# Antibody loops against a DUF192 domain

A phenylalanine on a target loop, touched by both antibody chains, marks this site on a DUF192 domain-containing protein from Desulfallaceae. All structures and binding effects here come from computation, not from measurement.

Target, possibly one domain of the protein: MKIYIGKRLIADQVFMADNLFTRLKGLLGKTCMEQGQAMVIKPCNSIHTCFMRFNIDVLFIGKNNEVVKVVRNMAPFRFAAAIKAKYVIELPANFGIKPGELVEVLRSD

Starting antibody Fv: VH: DVHLQESGPGLVKPSQSLSLTCYVTGYSISLFLFSTWIRQFPGNKLEWMGYILIDGLLFYNPSLKNRISITRDTSKNQFFLKLNSVTAEDTASYYCAAQFTDDDEIMNYWGQGTTLTVSS VL: QIVLTQSPAIMSASPGEKVTLTCSASSTVYPSYVYWYQQKPGSSPKLWIYSASKLASGVPARFSGSGSGTSYSLTISSLEAEDGASYFCHQLDPDGNTFGGGTKLEIK

Modelled complex:
């Protein structure tokens, strides 16, 4: 599974989670998120970073696959939400995605 | 301003249950990252008892796991501690505390504490 | 459970001195999990430092925190009379939070 913004590939190692416990389990014990990795949490409109050991970028994605909110370099033990979001993408810190950009999540064939 | 206030019985007999309420004003407890109970023994040693996370997950001190229950009622903006089968060793000051974030800054508030004495 | 050790239990220092309080952990603790509290007699603890090195709101700039692994410290660059208090370190491990025994800082 791959994630694009326009023609830019932003992740080719995508982990899917449908709840915060599975997401937490997937990130516990890590000291960073590696380049090319992403966590997609769907459905989701709020997240917290309790018990993380590194910073991340957080994208809140709306119903038309638009980025509705970005939290840059989100530190551990924080909370963020966006009412209009349908799902969340977590990326390595300082990735530089802006609100209004369109996201495509594509299966690898 | 965020304010926390503990309320409880002050004196409890051995083998009974302790029940405490944390009254919160100035912020919704539904937005607390941690809604926490801590106690401080004579001699000032602090012990974390447990907390409820913002998503409802419960974490308890393993030493208290079989005796402790922490709950919340977001409609009343209150959270609660129950400690069963108390002994004289449970004599302490009991605090509720909260942690949340405001504009990427950690905010952490404690109540004033309430003293519980366990005595015959 | 991770044991946090603060020594000595009581420390005395004069205004203007640099003071360093230490907190040792029985196993590795991540800096983002390390907090410090200040407590004055008759008052509840107050968050002083979070994530090992970040000052809580309203904390004077003379305070700083540092450390990693099993060794953490709180430093006061120039002691003031109002800094007399007990200081506790705290770790927020999901398998069990623990506090250090505290260091009481007395002003000479």
């Amino acid at each position: 599974m791959k994630i694009y913004i326009g023609k830019r590939l932003i992740a080719d190692q995508v982990f899917m989670a449908d709840n915060l416990f599975t997401r937490l389990k997937g990130l516990l014990g890590k000291t960073c998120m590696e380049q090319g990795q992403a966590m997609v949490i769907k459905p989701c409109n709020s997240i917290h970073t309790c018990f993380m050991r590194f910073n991340i970028d957080v994208l809140f994605i709306g119903k038309n696959n638009e980025v509705v909110k970005v939290v840059r370099n989100m530190a551990p033990f924080r909370f963020a939400a966006a009412i209009k979001a349908k799902y969340v993408i977590e990326l390595p810190a300082n990735f530089g995605i802006k609100p209004g950009e369109l996201v495509e999540v594509l299966r690898s064939d | 301003d965020v304010h926390l206030q503990e309320s409880g019985p002050g004196l409890v007999k051995p083998s009974q249950s302790l029940s405490l309420t944390c009254y919160v004003t100035g912020y919704s407890i539904s937005l607390f990252l941690f809604s926490t109970w801590i106690r401080q023994f004579p001699g000032n040693k602090l012990e974390w008892m447990g907390y409820i996370l913002i998503d409802g997950l419960l974490f308890y001190n393993p030493s208290l796991k079989n005796r402790i229950s922490i709950t919340r009622d977001t409609s009343k903006n209150q959270f609660f501690l129950k400690l069963n089968s108390v002994t004289a060793e449970d004599t302490a000051s009991y605090y509720c505390a909260a942690q949340f974030t405001d504009d990427d800054e950690i905010m952490n508030y404690w109540g004033q504490g309430t003293t519980l004495t366990v005595s015959s | 459970q991770i044991v946090l050790t603060q020594s000595p239990a009581i420390m005395s220092a004069s205004p203007g001195e640099k003071v360093t309080l230490t907190c040792s952990a029985s196993s590795t603790v991540y800096p983002s999990y390390v907090y410090w509290y200040q407590q004055k007699p008759g008052s509840s603890p107050k968050l002083w430092i979070y994530s090992a090195s970040k000052l809580a709101s309203g904390v004077p700039a003379r305070f700083s925190g540092s450390g990693s692994g099993t060794s953490y410290s709180l430093t006061i660059s120039s002691l003031e009379a109002e800094d007399g208090a007990s200081y506790f370190c705290h770790q927020l491990d999901p398998d069990g939070n623990t506090f250090g025994g505290g260091t009481k800082l007395e002003i000479k």

Numbering runs sequentially along each chain. Antibody residues are labelled heavy or light, and unlabelled residues are the target's. The phenylalanine is Phe51, and the site also includes His48, Cys50, Arg53 and the stretch from Pro76 to Phe79.

## From Arg78 to the light-chain edge

Step 1 swaps heavy Thr101Ser in CDR-H3, where the threonine rests against Arg78. Predicted binding improves, and this becomes the working design. Serine keeps that contact and adds a hydrogen bond to the Phe79 backbone, perhaps because losing the methyl group lets the hydroxyl turn toward it.

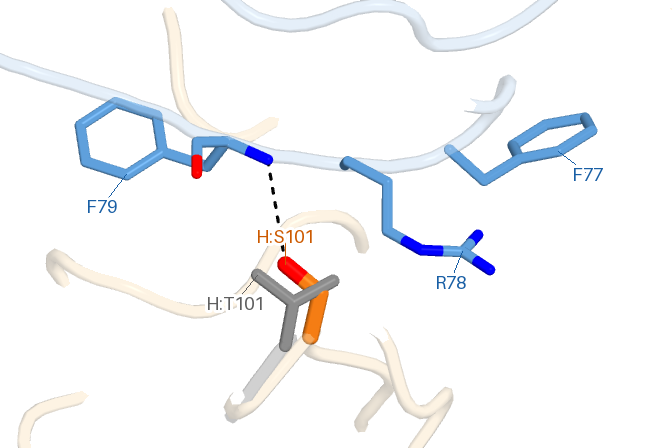
Heavy Thr101Ser beside Phe77, Arg78 and Phe79, with the old side chain gray, the new one orange and target residues blue. Throughout, dashed lines are the polar contacts of just the one model drawn; the text counts only contacts that most of the models share.

Step 2 combines heavy Leu57Ala/light Tyr33Gln. The CDR-H2 leucine grazes Leu24, while the CDR-L1 tyrosine lies against Phe51 and Phe77 and hydrogen-bonds to the Phe51 backbone. The pair improves predicted binding and is kept. Alanine has no lasting contact and glutamine only brushes Phe77, but heavy Leu33 now reaches Phe79 and heavy Phe59 meets Phe51. Smaller side chains may let the neighbours settle, though neither swap can be credited alone.

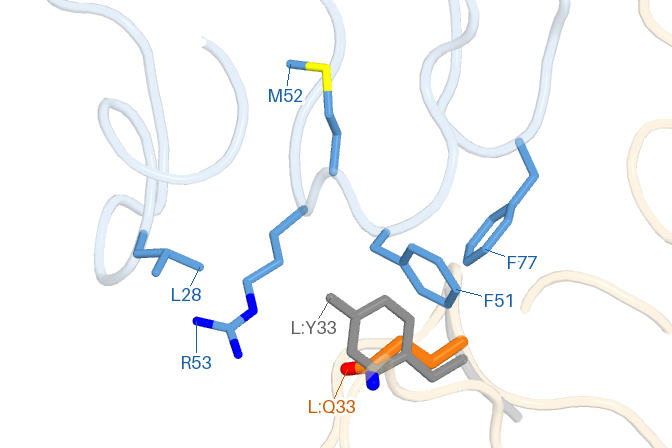
Light Tyr33Gln near Phe51, Met52, Arg53 and Phe77.

Step 3 tries heavy Met107Phe/light Tyr30Ser/light Pro31Ser. Of the old residues, only the tyrosine steadily touches the target, at Arg53. Predicted binding is greatly reduced, so the swaps are dropped. Light Ser30 still meets Arg53 and light Ser31 hydrogen-bonds to its backbone, although heavy Phe34 loses Phe51. The cost may come from altered loop shapes.

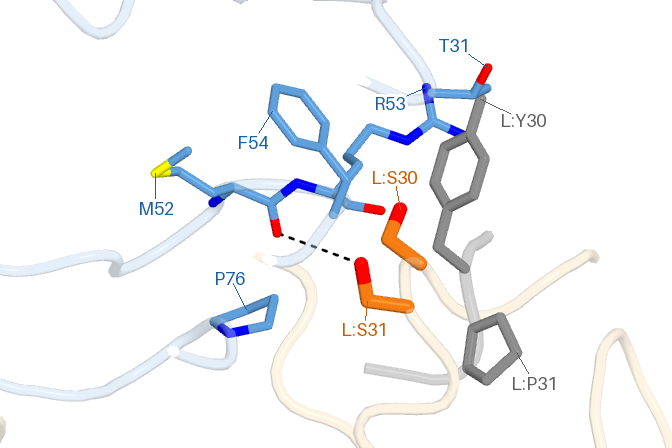
Light Tyr30Ser/Pro31Ser with Thr31, Met52 and Arg53.

## His48 and the aromatic patch

Step 4 makes heavy Asp55Leu/Ile106Trp. The CDR-H2 aspartate hydrogen-bonds to His48, and the CDR-H3 isoleucine sits against Phe77 and Arg78. With predicted binding essentially unchanged, the working design stands. Leucine covers Ser46, Ile47, His48 and Phe79 without the hydrogen bond, and tryptophan retains only Phe77. Gains and losses plausibly cancel.

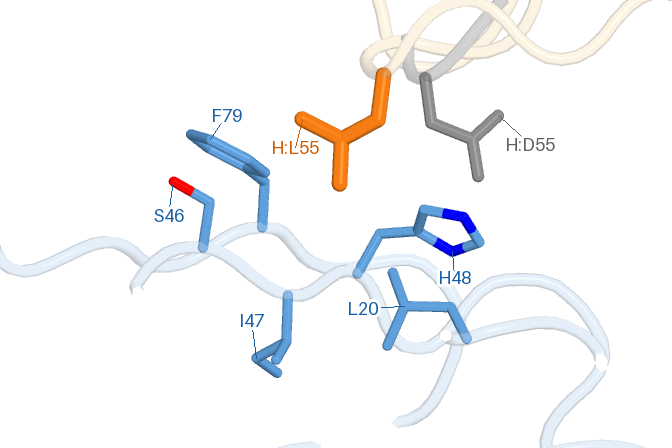
Heavy Asp55Leu beside Ser46, Ile47, His48 and Phe79.

In step 5, the swaps are heavy Phe34Leu/heavy Ile54Ser/light Tyr50Leu. The CDR-H1 phenylalanine spans Cys50, Phe51 and Phe77, the isoleucine meets His48 and Phe79, and the framework tyrosine skims Arg78. Predicted binding falls sharply, and none is kept. Heavy Leu34 reaches only Phe51, heavy Ser54 hardly meets His48, and light Leu50 has no stable contact. Thinner hydrophobic packing is the likely cause.

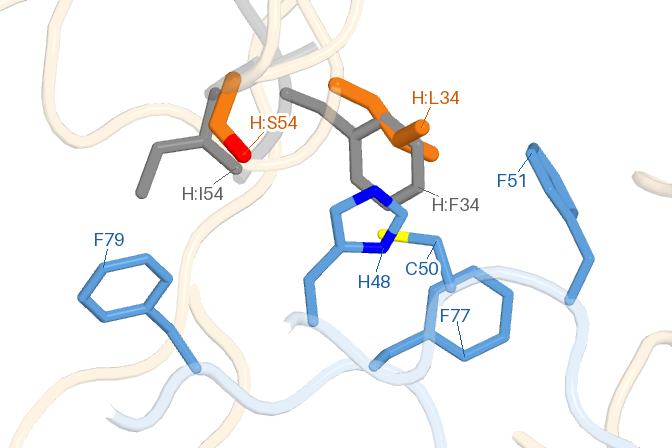
Heavy Phe34Leu/Ile54Ser with His48, Cys50, Phe51, Phe77 and Phe79.

Step 6 brings heavy Asp104Val/light Ser32Asn/light Asp93Tyr. Heavy Asp104 holds Arg78 through a salt bridge and a backbone hydrogen bond, the serine touches Pro76, and light Asp93 grazes Phe51. The set reduces predicted binding and is discarded. Valine loses hold of the target, asparagine hydrogen-bonds to the Met52 backbone, and tyrosine merely skims Phe51. Losing the charge pair probably outweighs the new bond.

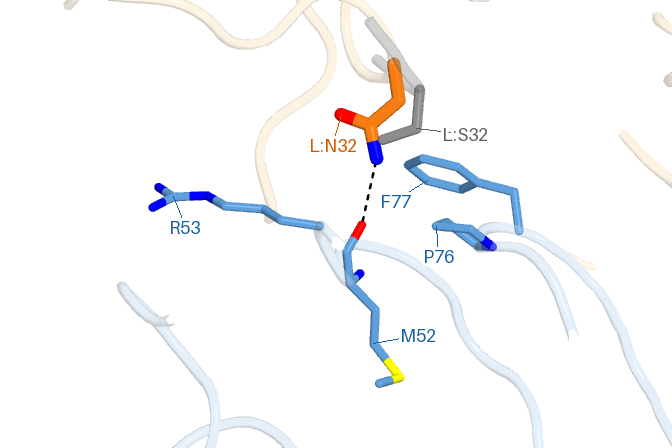
Light Ser32Asn near Met52, Arg53, Pro76 and Phe77.

Step 7 is heavy Gln99Leu alone, at a CDR-H3 position that just reaches Phe77. Predicted binding stays about level, and the swap is not adopted. Leucine makes fuller contact with the ring, but losses elsewhere, including heavy Phe34 against Cys50, may offset this.

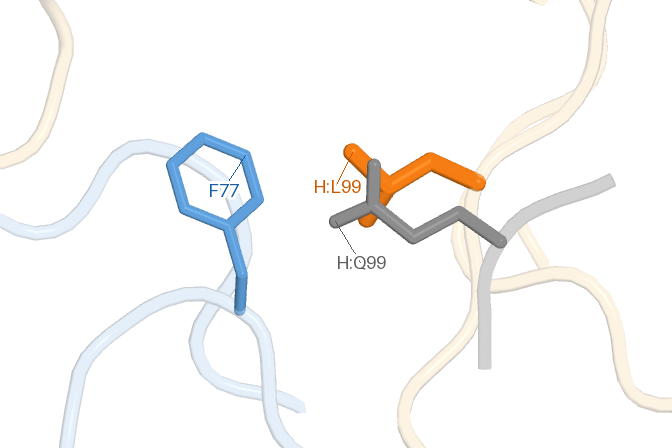
Heavy Gln99Leu next to Phe77.

## CDR-H1 and its neighbours around Cys50

Step 8 pairs heavy Phe34Glu/Leu53Tyr. The phenylalanine contacts Cys50, Phe51 and Phe77, and the leucine lightly touches His48, Cys50 and Phe51. A large reduction in predicted binding rules the pair out. The antibody cannot be placed reliably, so its new contacts are unknown. A carboxylate would probably be costly to bury in this nonpolar patch.

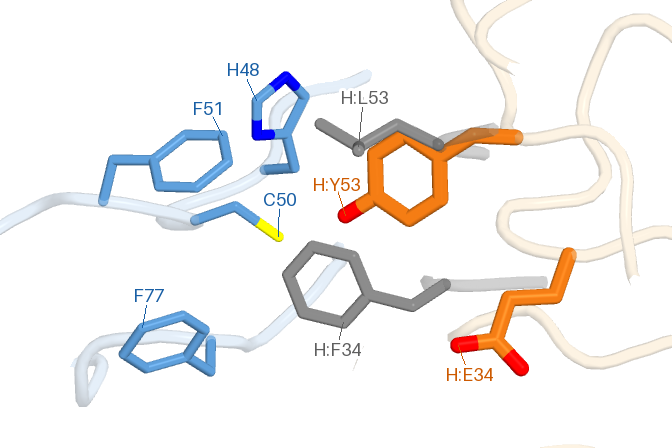
Heavy Phe34Glu/Leu53Tyr with His48, Cys50, Phe51 and Phe77.

Step 9 introduces heavy Leu33Trp/Asp104Gly. The leucine nestles among Cys50, Phe77, Arg78 and Phe79, and the aspartate pairs with Arg78. Predicted binding is much reduced, and both swaps are set aside. No dependable bound arrangement emerges. Tryptophan may be too bulky and glycine cannot form the salt bridge, but their effects are not separated.

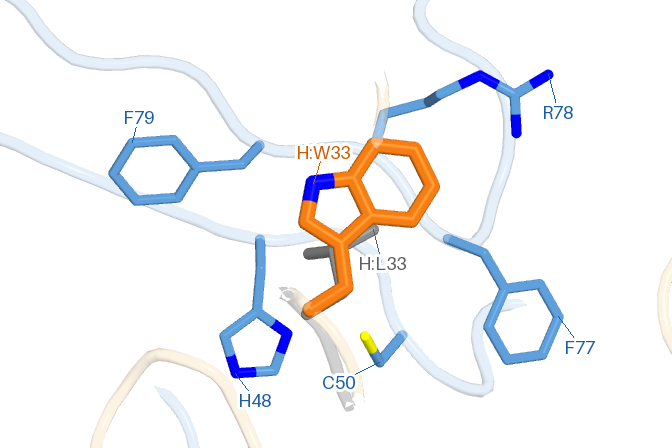
Heavy Leu33Trp, laid onto the earlier design's pose, among Cys50, Phe77, Arg78 and Phe79.

Step 10 tests heavy Phe34Arg/heavy Asp55Glu/light Ser32Ala. The old residues touch the Cys50, Phe51 and Phe77 patch, His48, and Pro76, respectively. Predicted binding drops steeply, leaving the working design as it is. The modelled complex is too uncertain to read, though placing a charge in the nonpolar patch is again a plausible cause.

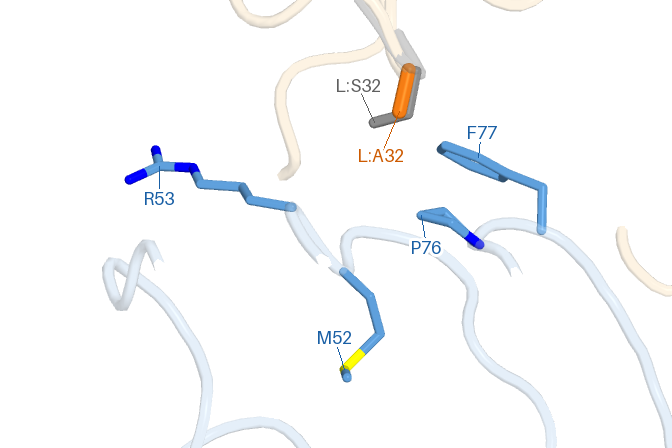
Light Ser32Ala beside Met52, Arg53, Pro76 and Phe77.

## The light-chain loops near Arg53

Step 11 makes heavy Leu58Thr/light Tyr30Thr. The leucine has no regular target partner, and the tyrosine leans on Arg53. Predicted binding is reduced, so neither carries forward. Heavy Thr58 likewise lacks a partner and light Thr30 still meets Arg53, so the contacts leave the loss unexplained.

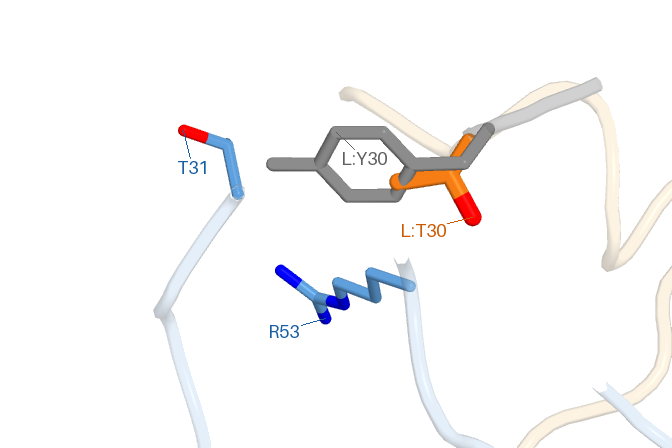
Light Tyr30Thr with Thr31 and Arg53.

Step 12, light Tyr30Asp/Pro94Phe, replaces the tyrosine on Arg53 and a CDR-L3 proline on Phe51. The result is reduced predicted binding, and the pair is dropped. Aspartate touches Arg53 without forming a salt bridge, while phenylalanine reaches Phe21 and Phe51. Heavy Tyr51 and heavy Phe59 both lose Phe51, suggesting that the new ring displaces existing packing.

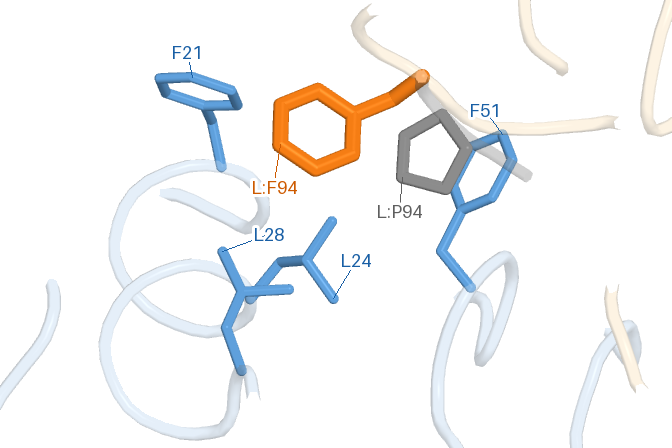
Light Pro94Phe near Phe21, Leu24, Leu28 and Phe51.

## Around Phe51 and Phe77

Step 13 applies only heavy Phe34Ser, replacing the ring that meets Cys50, Phe51 and Phe77. Predicted binding is greatly reduced, and phenylalanine stays. The variant has no trustworthy placement, but this swap alone suffices for the loss. A need for a large nonpolar ring would also fit the leucine, glutamate and arginine variants.

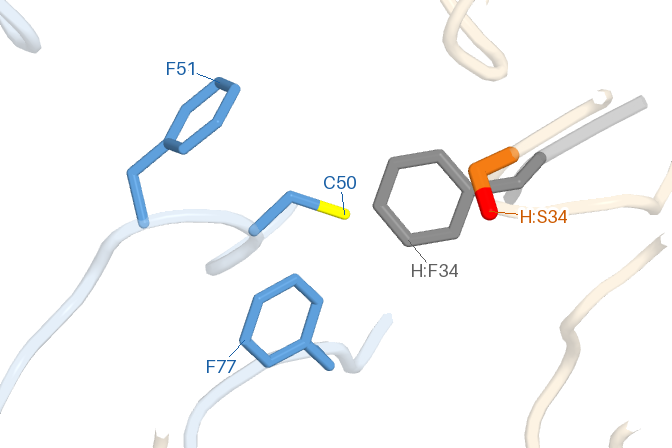
Heavy Phe34Ser beside Cys50, Phe51 and Phe77.

Step 14 joins heavy Leu31Ser/heavy Gln99Leu/light Gln33Leu. The old leucine has no persistent contact, and both glutamines brush Phe77. Predicted binding improves, and all three swaps enter the working design. Heavy Leu99 rests on Phe77, light Leu33 covers Phe51 and Phe77, and heavy Ser31 remains unengaged. Light Asp93 also gains a salt bridge with Arg53. Fuller nonpolar cover of the rings may help, but heavy Gln99Leu alone is neutral in step 7, so the gain appears to need at least one of its companions.

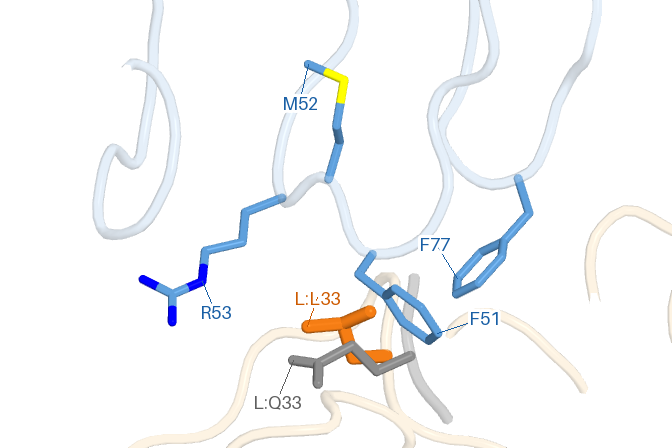
Light Gln33Leu with Phe51, Met52, Arg53 and Phe77.

## The Thr31 edge and CDR-L3

Step 15 isolates light Tyr30Ser, where the tyrosine now touches Thr31 and Arg53. There is little change in predicted binding, and the working design retains tyrosine. Serine keeps Arg53 and gives up Thr31, so the ring seems dispensable in this setting.

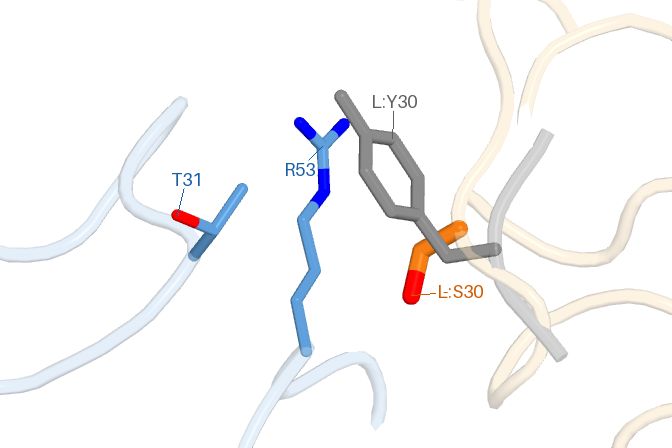
Light Tyr30Ser beside Thr31 and Arg53.

Step 16 makes light Tyr30Ser/Leu92Pro, changing the same tyrosine and a CDR-L3 leucine that lies against Phe77. This reduces predicted binding and is not kept. Serine again meets Arg53, while proline leaves Phe77 and only grazes Phe51. Given step 15, proline is the likelier cause, through lost packing or a constrained backbone.

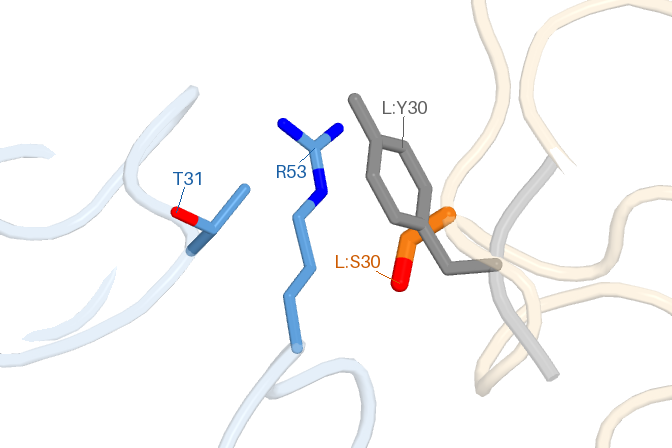
Light Tyr30Ser shown with Thr31 and Arg53.

## The whole interface

The best design overall comes from step 14 and carries heavy Leu31Ser/Leu57Ala/Gln99Leu/Thr101Ser and light Tyr33Leu. Its predicted binding is greatly improved over the start, with moderate confidence in the modelled interface.

Final sequences: VH: DVHLQESGPGLVKPSQSLSLTCYVTGYSISSFLFSTWIRQFPGNKLEWMGYILIDGALFYNPSLKNRISITRDTSKNQFFLKLNSVTAEDTASYYCAALFSDDDEIMNYWGQGTTLTVSS VL: QIVLTQSPAIMSASPGEKVTLTCSASSTVYPSLVYWYQQKPGSSPKLWIYSASKLASGVPARFSGSGSGTSYSLTISSLEAEDGASYFCHQLDPDGNTFGGGTKLEIK

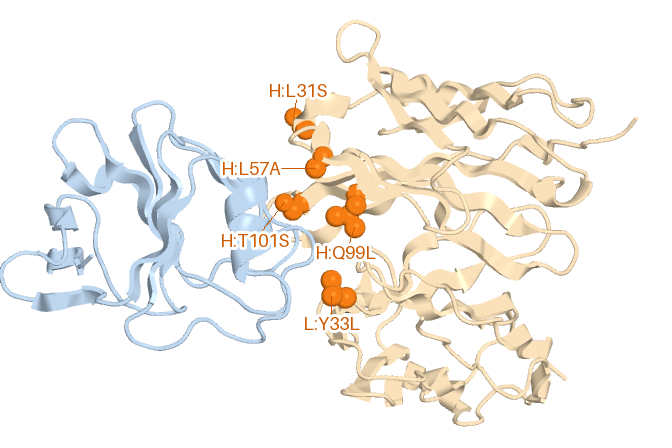
The final complex, with the target pale blue, the antibody pale orange and side chains that differ from the start as orange spheres.

The predictions favor a nonpolar cradle around Phe51 and Phe77. The clearest requirement is the phenylalanine at heavy 34. Leucines at heavy 33, heavy 99, light 33 and light 92 complete the cradle with light Pro94, while heavy Ile54 covers His48 and Phe79. Support for these comes mostly from combined swaps.

Around that core, the predictions favor a small serine at heavy 101 and acidic partners for the arginines: heavy Asp104 for Arg78 and, less certainly, light Asp93 for Arg53. Light 30 accepts tyrosine or serine. The predictions argue against smaller or charged residues at heavy 34 and, more tentatively, against large rings at heavy 33 or light 94, proline at light 92, and removing the charge at heavy 104.